# A minibinder against a Streptomyces 4a-hydroxytetrahydrobiopterin dehydratase

The target was 4a-hydroxytetrahydrobiopterin dehydratase from an unclassified Streptomyces. Its site was a mostly helical surface that mixed small hydrophobic side chains with histidines and charged residues.

Target sequence: MPSEPLSQKEIEDRLRELPGWSFEDDRIHRTYRLGSHRAAGAFVAHVCVVQDELNHHSDLTLGYDTVRLAVNSHDAGGRVTEKDFALAERVQALAPAHGAH

Starting minibinder, 85 residues: SRFERLLSLTRYLLRTDPKRFARFLEAALSLGSPIAAVVIAILAFIAAQRRGRPSRDVPSPEELERMVDRQPPETVDRLLEVAEQ

Structure prediction before any mutation:
Amino acid sequence: MPSEPLSQKEIEDRLRELPGWSFEDDRIHRTYRLGSHRAAGAFVAHVCVVQDELNHHSDLTLGYDTVRLAVNSHDAGGRVTEKDFALAERVQALAPAHGAH
Amino acid sequence: SRFERLLSLTRYLLRTDPKRFARFLEAALSLGSPIAAVVIAILAFIAAQRRGRPSRDVPSPEELERMVDRQPPETVDRLLEVAEQ
């Protein structure tokens, strides 16, 4: 079953609990900085595992020492849903283990 | 076997110890691309199992075991040591 799109207010309310995440162009997104290129690669690998577990995937961009995620839900017409926040919350929880900030 | 130990420890760290898992992944990347590829294949297998369905795009356990067995034993042992610390 596709998730229902969240309203602008609902998105803003949820983002208050996810420091560093923003809403733009019908996607929530964040850029994490890592202490090295190797740490950024390890973080991407861990995020990929989480995304496969959730069966929900973001656009991931690996820079030299950064990782950007941007996500919405294609099955909700390209709008932001609860699934997008579930992913963001999982990534935010594992970020300290990698030194991602 | 080394494969069974590596799979078991990878699964354990992924579930219970994100900091050691981060160090484990960094260690795999530092030890070279062949062992890093094996670890990525193991992670894909674990993720497919946790969804509760097989994926035709991930190696079987038998293929994974052969991949691990082709690695230098000292490289696998070094990675296991990191996972256990």

All structures and effects on binding were computed by a predictive model, not measured. A script chose the changes, making each candidate from the best design so far.

## The helical face around target Ala42 to Val49

The first candidate was p.Leu14Gln + p.Leu29Phe. Binder Leu14, in helix 1, had rested on target Val49, and Leu29, in helix 2, on target Arg38 and Ala42. The pair made for a worse predicted binder and was dropped. The model could not place it reliably. Either lost hydrophobic contact at 14 or crowding at 29 could have been responsible.

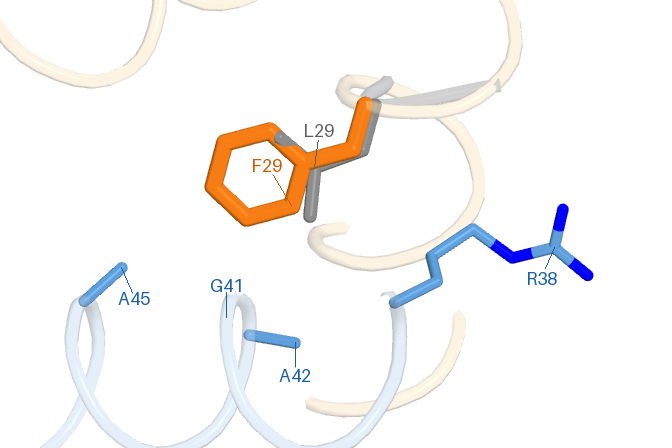
Binder p.Leu29Phe, with the old side chain gray and the new one orange, beside target Arg38, Gly41, Ala42 and Ala45 in blue. These views use one predicted model apiece and draw its polar contacts as dashes; some don't hold up in repeat predictions, and the text doesn't count them.

In helix 2, p.Ala22Gly removed a methyl group that lay against target His98. The change was predicted to make the binder inferior to the starting design, and its position on the target became uncertain. Glycine may have cost both a small contact and some helix stability.

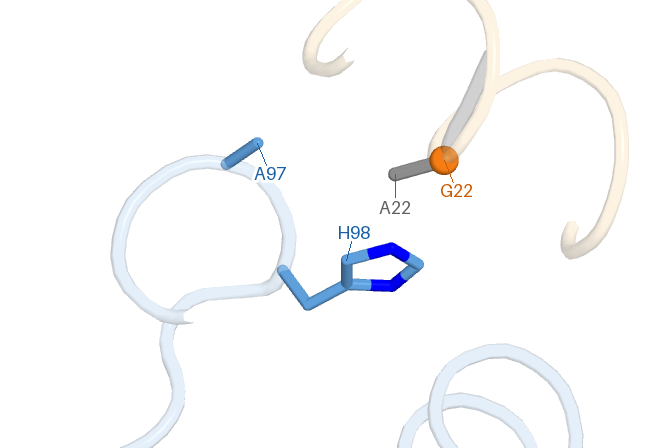
Binder p.Ala22Gly with target Ala97 and His98.

In helix 3, p.Leu43Lys replaced a leucine that touched target Val49. It was expected to lower affinity, so the starting design stayed. No dependable binding mode emerged, possibly because a charged group was costly to bury against valine.

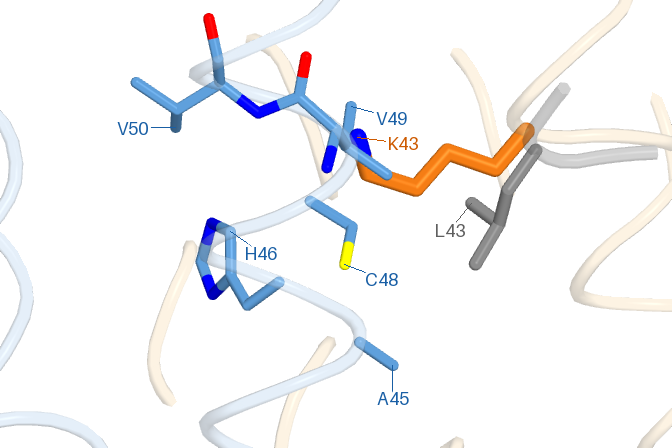
Binder p.Leu43Lys, laid onto the earlier design's pose, near target Ala45, His46, Val49 and Val50.

Next came p.Leu14Tyr + p.Arg51Ile. Binder Leu14 had touched target Val49, while Arg51, in helix 3, had met target Glu53 and Asn55 and hydrogen-bonded to the backbone of target Asp52. This candidate performed better in the prediction than the starting design, and both changes were carried forward. Binder Tyr14 lay against target His46, Val49 and Glu53 and hydrogen-bonded to that glutamate, whereas Ile51 touched only target Glu53. The tyrosine's wider reach was a plausible explanation, although neither change was tried alone.

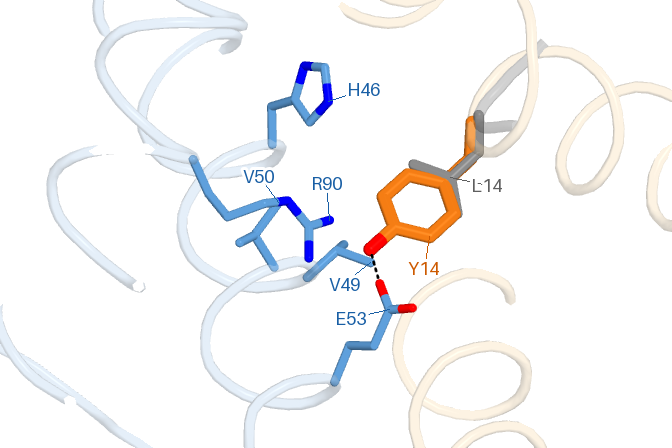
Binder p.Leu14Tyr among target His46, Val49, Val50, Glu53 and Arg90.

The change p.Ala22Tyr put a large ring where the binder's alanine had met target His98. Its predicted effect was much weaker binding, and it was discarded. The model found no convincing arrangement for the complex. Taken with the glycine result, this suggested a space suited to about a methyl group.

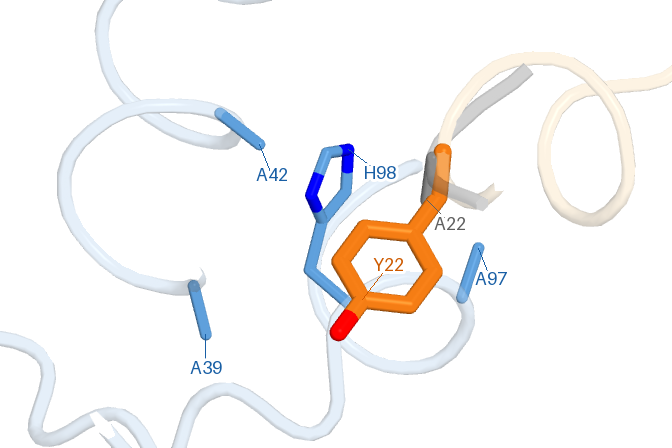
Binder p.Ala22Tyr with target Ala39, Ala42, Ala97 and His98.

One helical turn along, p.Leu25Phe replaced a leucine seated on target Ala42 and His46. It made for a far worse binder in the model and was not kept. There was no trustworthy pose to inspect, but the rigid ring may have been too bulky for the leucine's space.

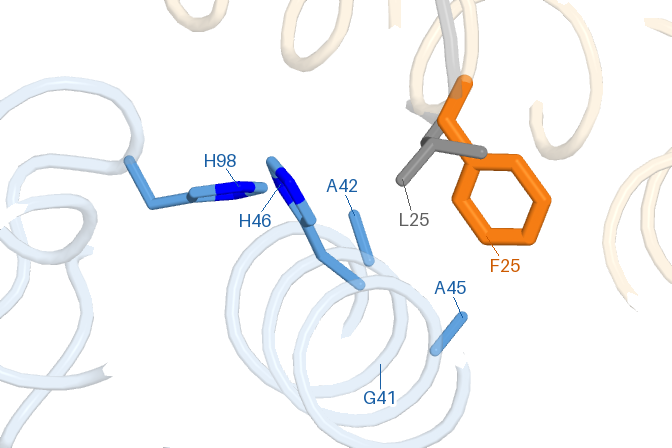
Binder p.Leu25Phe near target Gly41, Ala42, Ala45 and His46.

In p.Ala22Tyr + p.Glu26Arg, the binder's alanine had touched target His98, and its glutamate target Arg38 and Ala39. The pair was predicted to leave the binder far inferior to the best design so far, with no clear placement. Arginine might have repelled target Arg38, but p.Ala22Tyr alone had already caused a large loss, so the effect at 26 remained unknown.

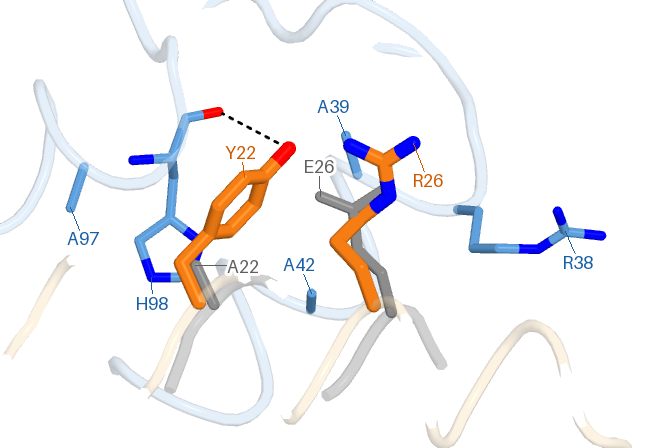
Binder p.Ala22Tyr + p.Glu26Arg with target Arg38, Ala39, Ala42, Ala97 and His98.

The candidate p.Phe21Trp + p.Leu43Val enlarged a helix 2 ring that lay on target His46 and shortened the side chain facing target Val49. It was expected to lower affinity sharply and was set aside. Its contacts could not be read with confidence. Crowding at 21, lost reach at 43, or both could have contributed.

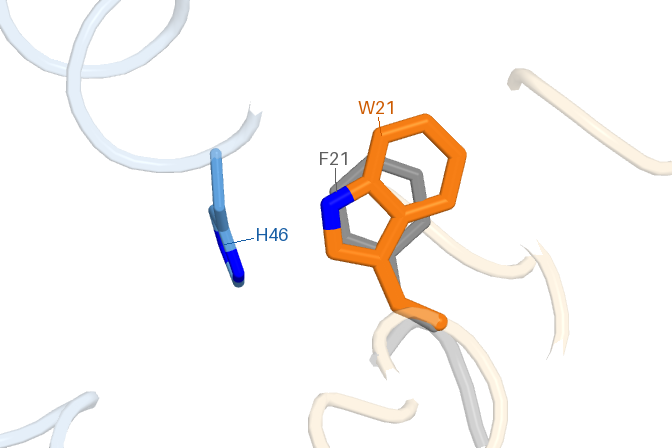
Binder p.Phe21Trp beside target His46.

With p.Leu43Asp, a short acidic residue replaced the leucine on target Val49. In the prediction, this variant performed far worse than the best design so far, and the model did not settle on a pose. As with lysine, a charge probably suited this hydrophobic contact poorly, and aspartate also tends to weaken helices.

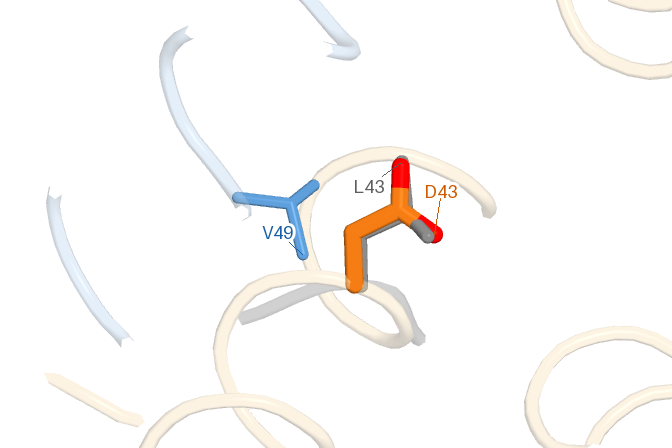
Binder p.Leu43Asp beside target Val49.

## The patch at target Pro96 and Ala97

The change p.Lys19Phe replaced a helix 2 lysine that only grazed target Ala97. Its computed effect was stronger binding, and it joined p.Leu14Tyr + p.Arg51Ile in the best design so far. Binder Phe19 rested on target Pro96 and Ala97, and binder Arg23 gained a hydrogen bond to the backbone of target Ala97. Aromatic rings often sit well against proline, so the gain probably reflected this packing, perhaps helped by the new bond.

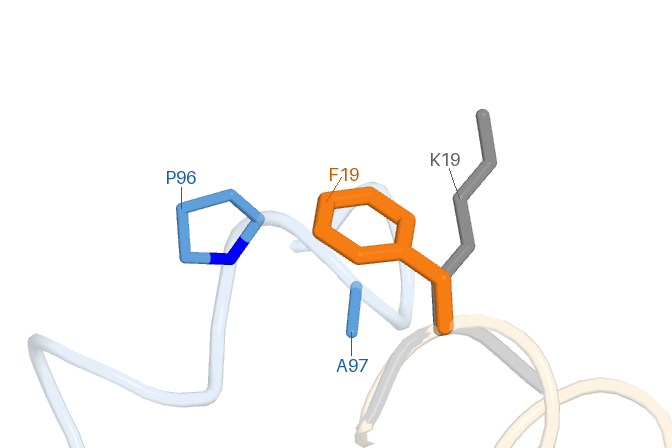
Binder p.Lys19Phe with target Pro96 and Ala97.

The candidate p.Tyr14Phe + p.Phe19Trp removed the hydroxyl bonded to target Glu53 and enlarged the ring on target Pro96 and Ala97. It made for a worse predicted binder and was dropped. Both new rings touched the same target residues as before, but the hydrogen bond was gone. That loss was a likely cause, although a poorer fit of tryptophan could not be excluded.

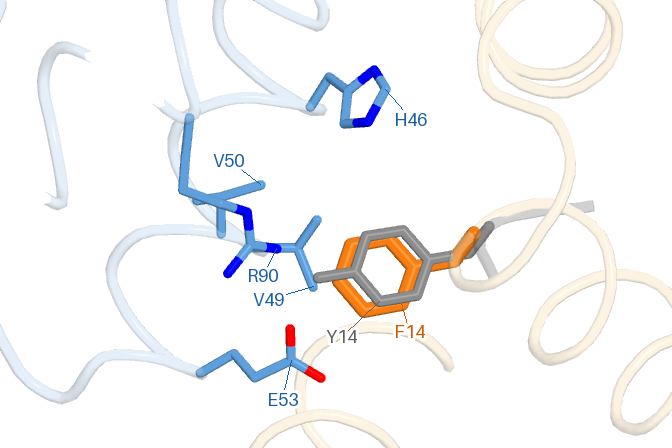
Binder p.Tyr14Phe among target His46, Val49, Val50, Glu53 and Arg90.

## The acidic edge at target Asp52 and Glu53, and the adjoining face

In helix 3, p.Ala47Val enlarged an alanine that touched target Asp52. It was predicted to make the binder superior to the best design so far and was carried forward. Binder Val47 reached both target Asp52 and Glu53, presumably filling space beside the nonpolar parts of those residues.

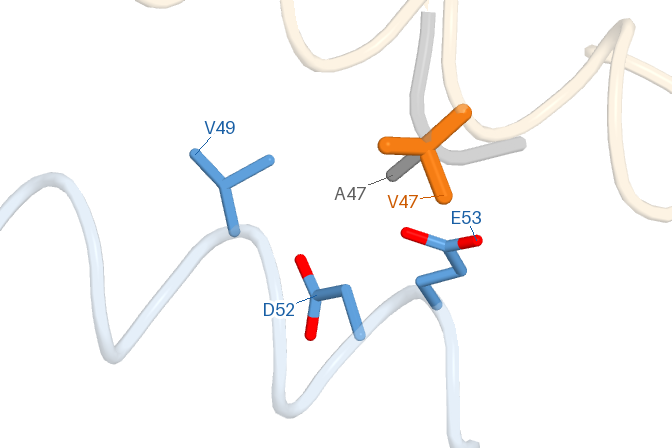
Binder p.Ala47Val with target Val49, Asp52 and Glu53.

Then came p.Ala22Glu + p.Arg50Val. Binder Ala22 by now touched target Ala97 and His98, and binder Arg50, in helix 3, formed a salt bridge with target Glu53. The pair was expected to lower affinity greatly and was rejected. The modelled complex was unreliable. Glutamate may have overfilled the space at 22, and valine could not form the salt bridge, but their effects could not be separated.

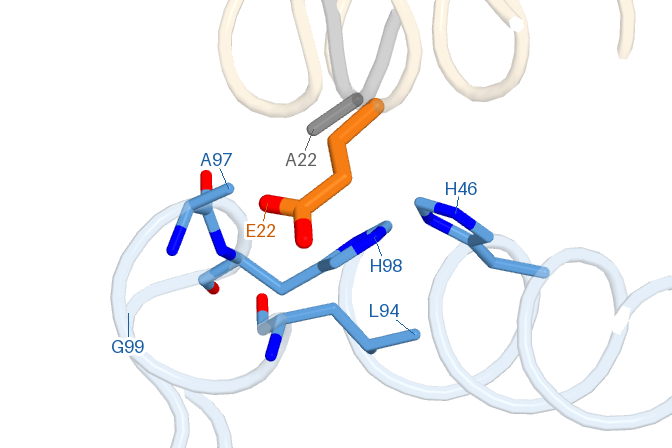
Binder p.Ala22Glu, laid onto the earlier design's pose, near target His46, Leu94, Ala97 and His98.

The change p.Ile51Leu exchanged the side chain on target Glu53 for its isomer. In the model, this variant performed about on par with the best design so far, so isoleucine stayed. Binder Leu51 only brushed target Asp52 and Glu53, suggesting that close packing here mattered little.

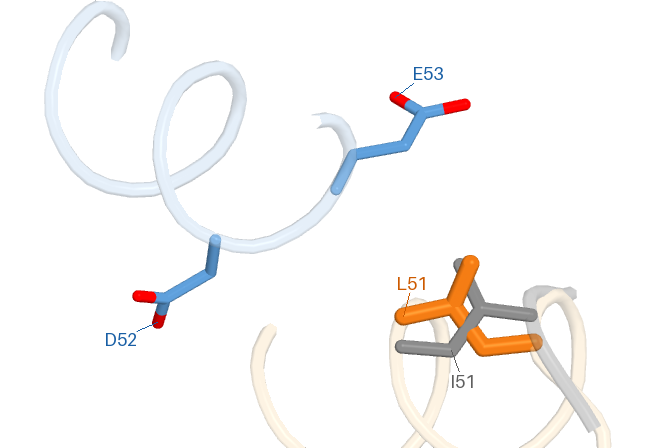
Binder p.Ile51Leu beside target Asp52 and Glu53.

With p.Leu43Tyr, an aromatic residue replaced the leucine against target Val49. The predicted effect was far weaker binding, and leucine was retained. The binder had no well-defined position on the target. Together with the charged replacements, this suggested that position 43 was sensitive to size as well as polarity.

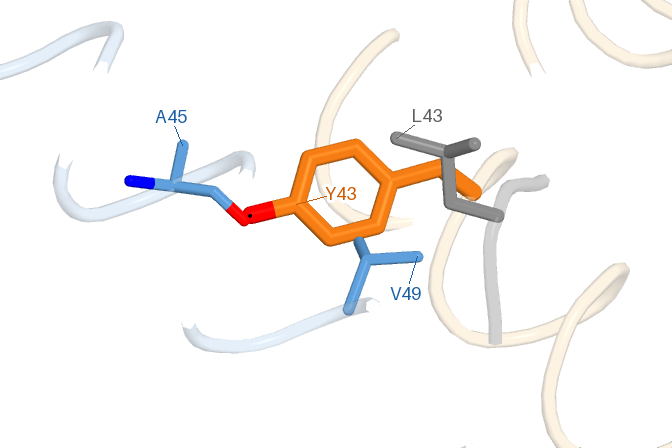
Binder p.Leu43Tyr with target Ala45 and Val49.

The candidate p.Ile51Lys placed a positive charge where isoleucine had touched target Glu53. It was expected to leave affinity essentially intact and was not adopted. Binder Lys51 hydrogen-bonded to the backbone of target Asp52, apparently trading one modest contact for another.

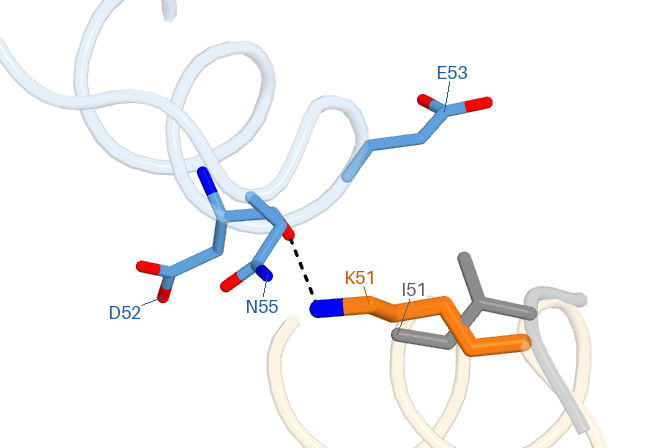
Binder p.Ile51Lys with target Asp52, Glu53 and Asn55.

## The interface as a whole

The best design overall carried p.Leu14Tyr + p.Lys19Phe + p.Ala47Val + p.Arg51Ile. It was predicted to bind far better than the starting design, and its interface was modelled with confidence.

Final sequence: SRFERLLSLTRYLYRTDPFRFARFLEAALSLGSPIAAVVIAILAFIVAQRIGRPSRDVPSPEELERMVDRQPPETVDRLLEVAEQ

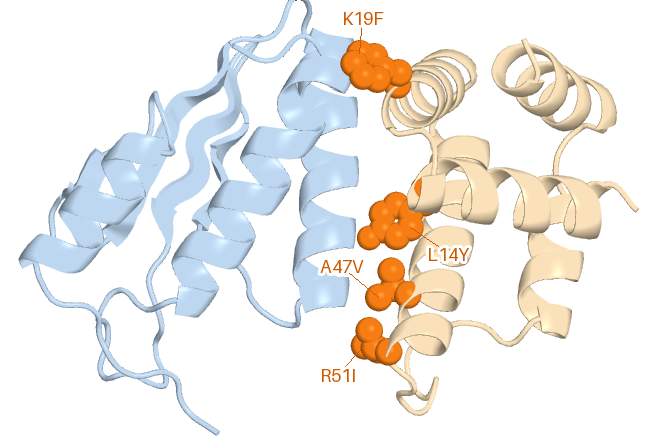
The whole final complex, with the target pale blue, the binder pale orange and the side chains that differ from the start as orange spheres.

The predictions favored keeping the binder's close nonpolar contacts: a small alanine at 22 against target Ala97 and His98, leucine at 25 on target Ala42 and His46, and leucine at 43 on target Val49. They argued against glycine at 22, a charge at 43, and aromatic bulk at any of these positions.

Around these, the favored design kept binder Phe21 on target His46, binder Glu26, Leu29 and Ser30 along target Arg38, and the salt bridge from binder Arg50 to target Glu53. None of these was changed alone, so their individual importance remained open.

The predicted gains came with wider coverage of the target. The model favored phenylalanine at binder position 19 over target Pro96 and Ala97, and valine at 47 beside target Asp52 and Glu53. Binder position 51 accepted isoleucine, leucine or lysine about equally. At binder position 14, on the evidence of paired changes only, the predictions favored tyrosine, whose ring covered target Val49 while its hydroxyl bonded to target Glu53.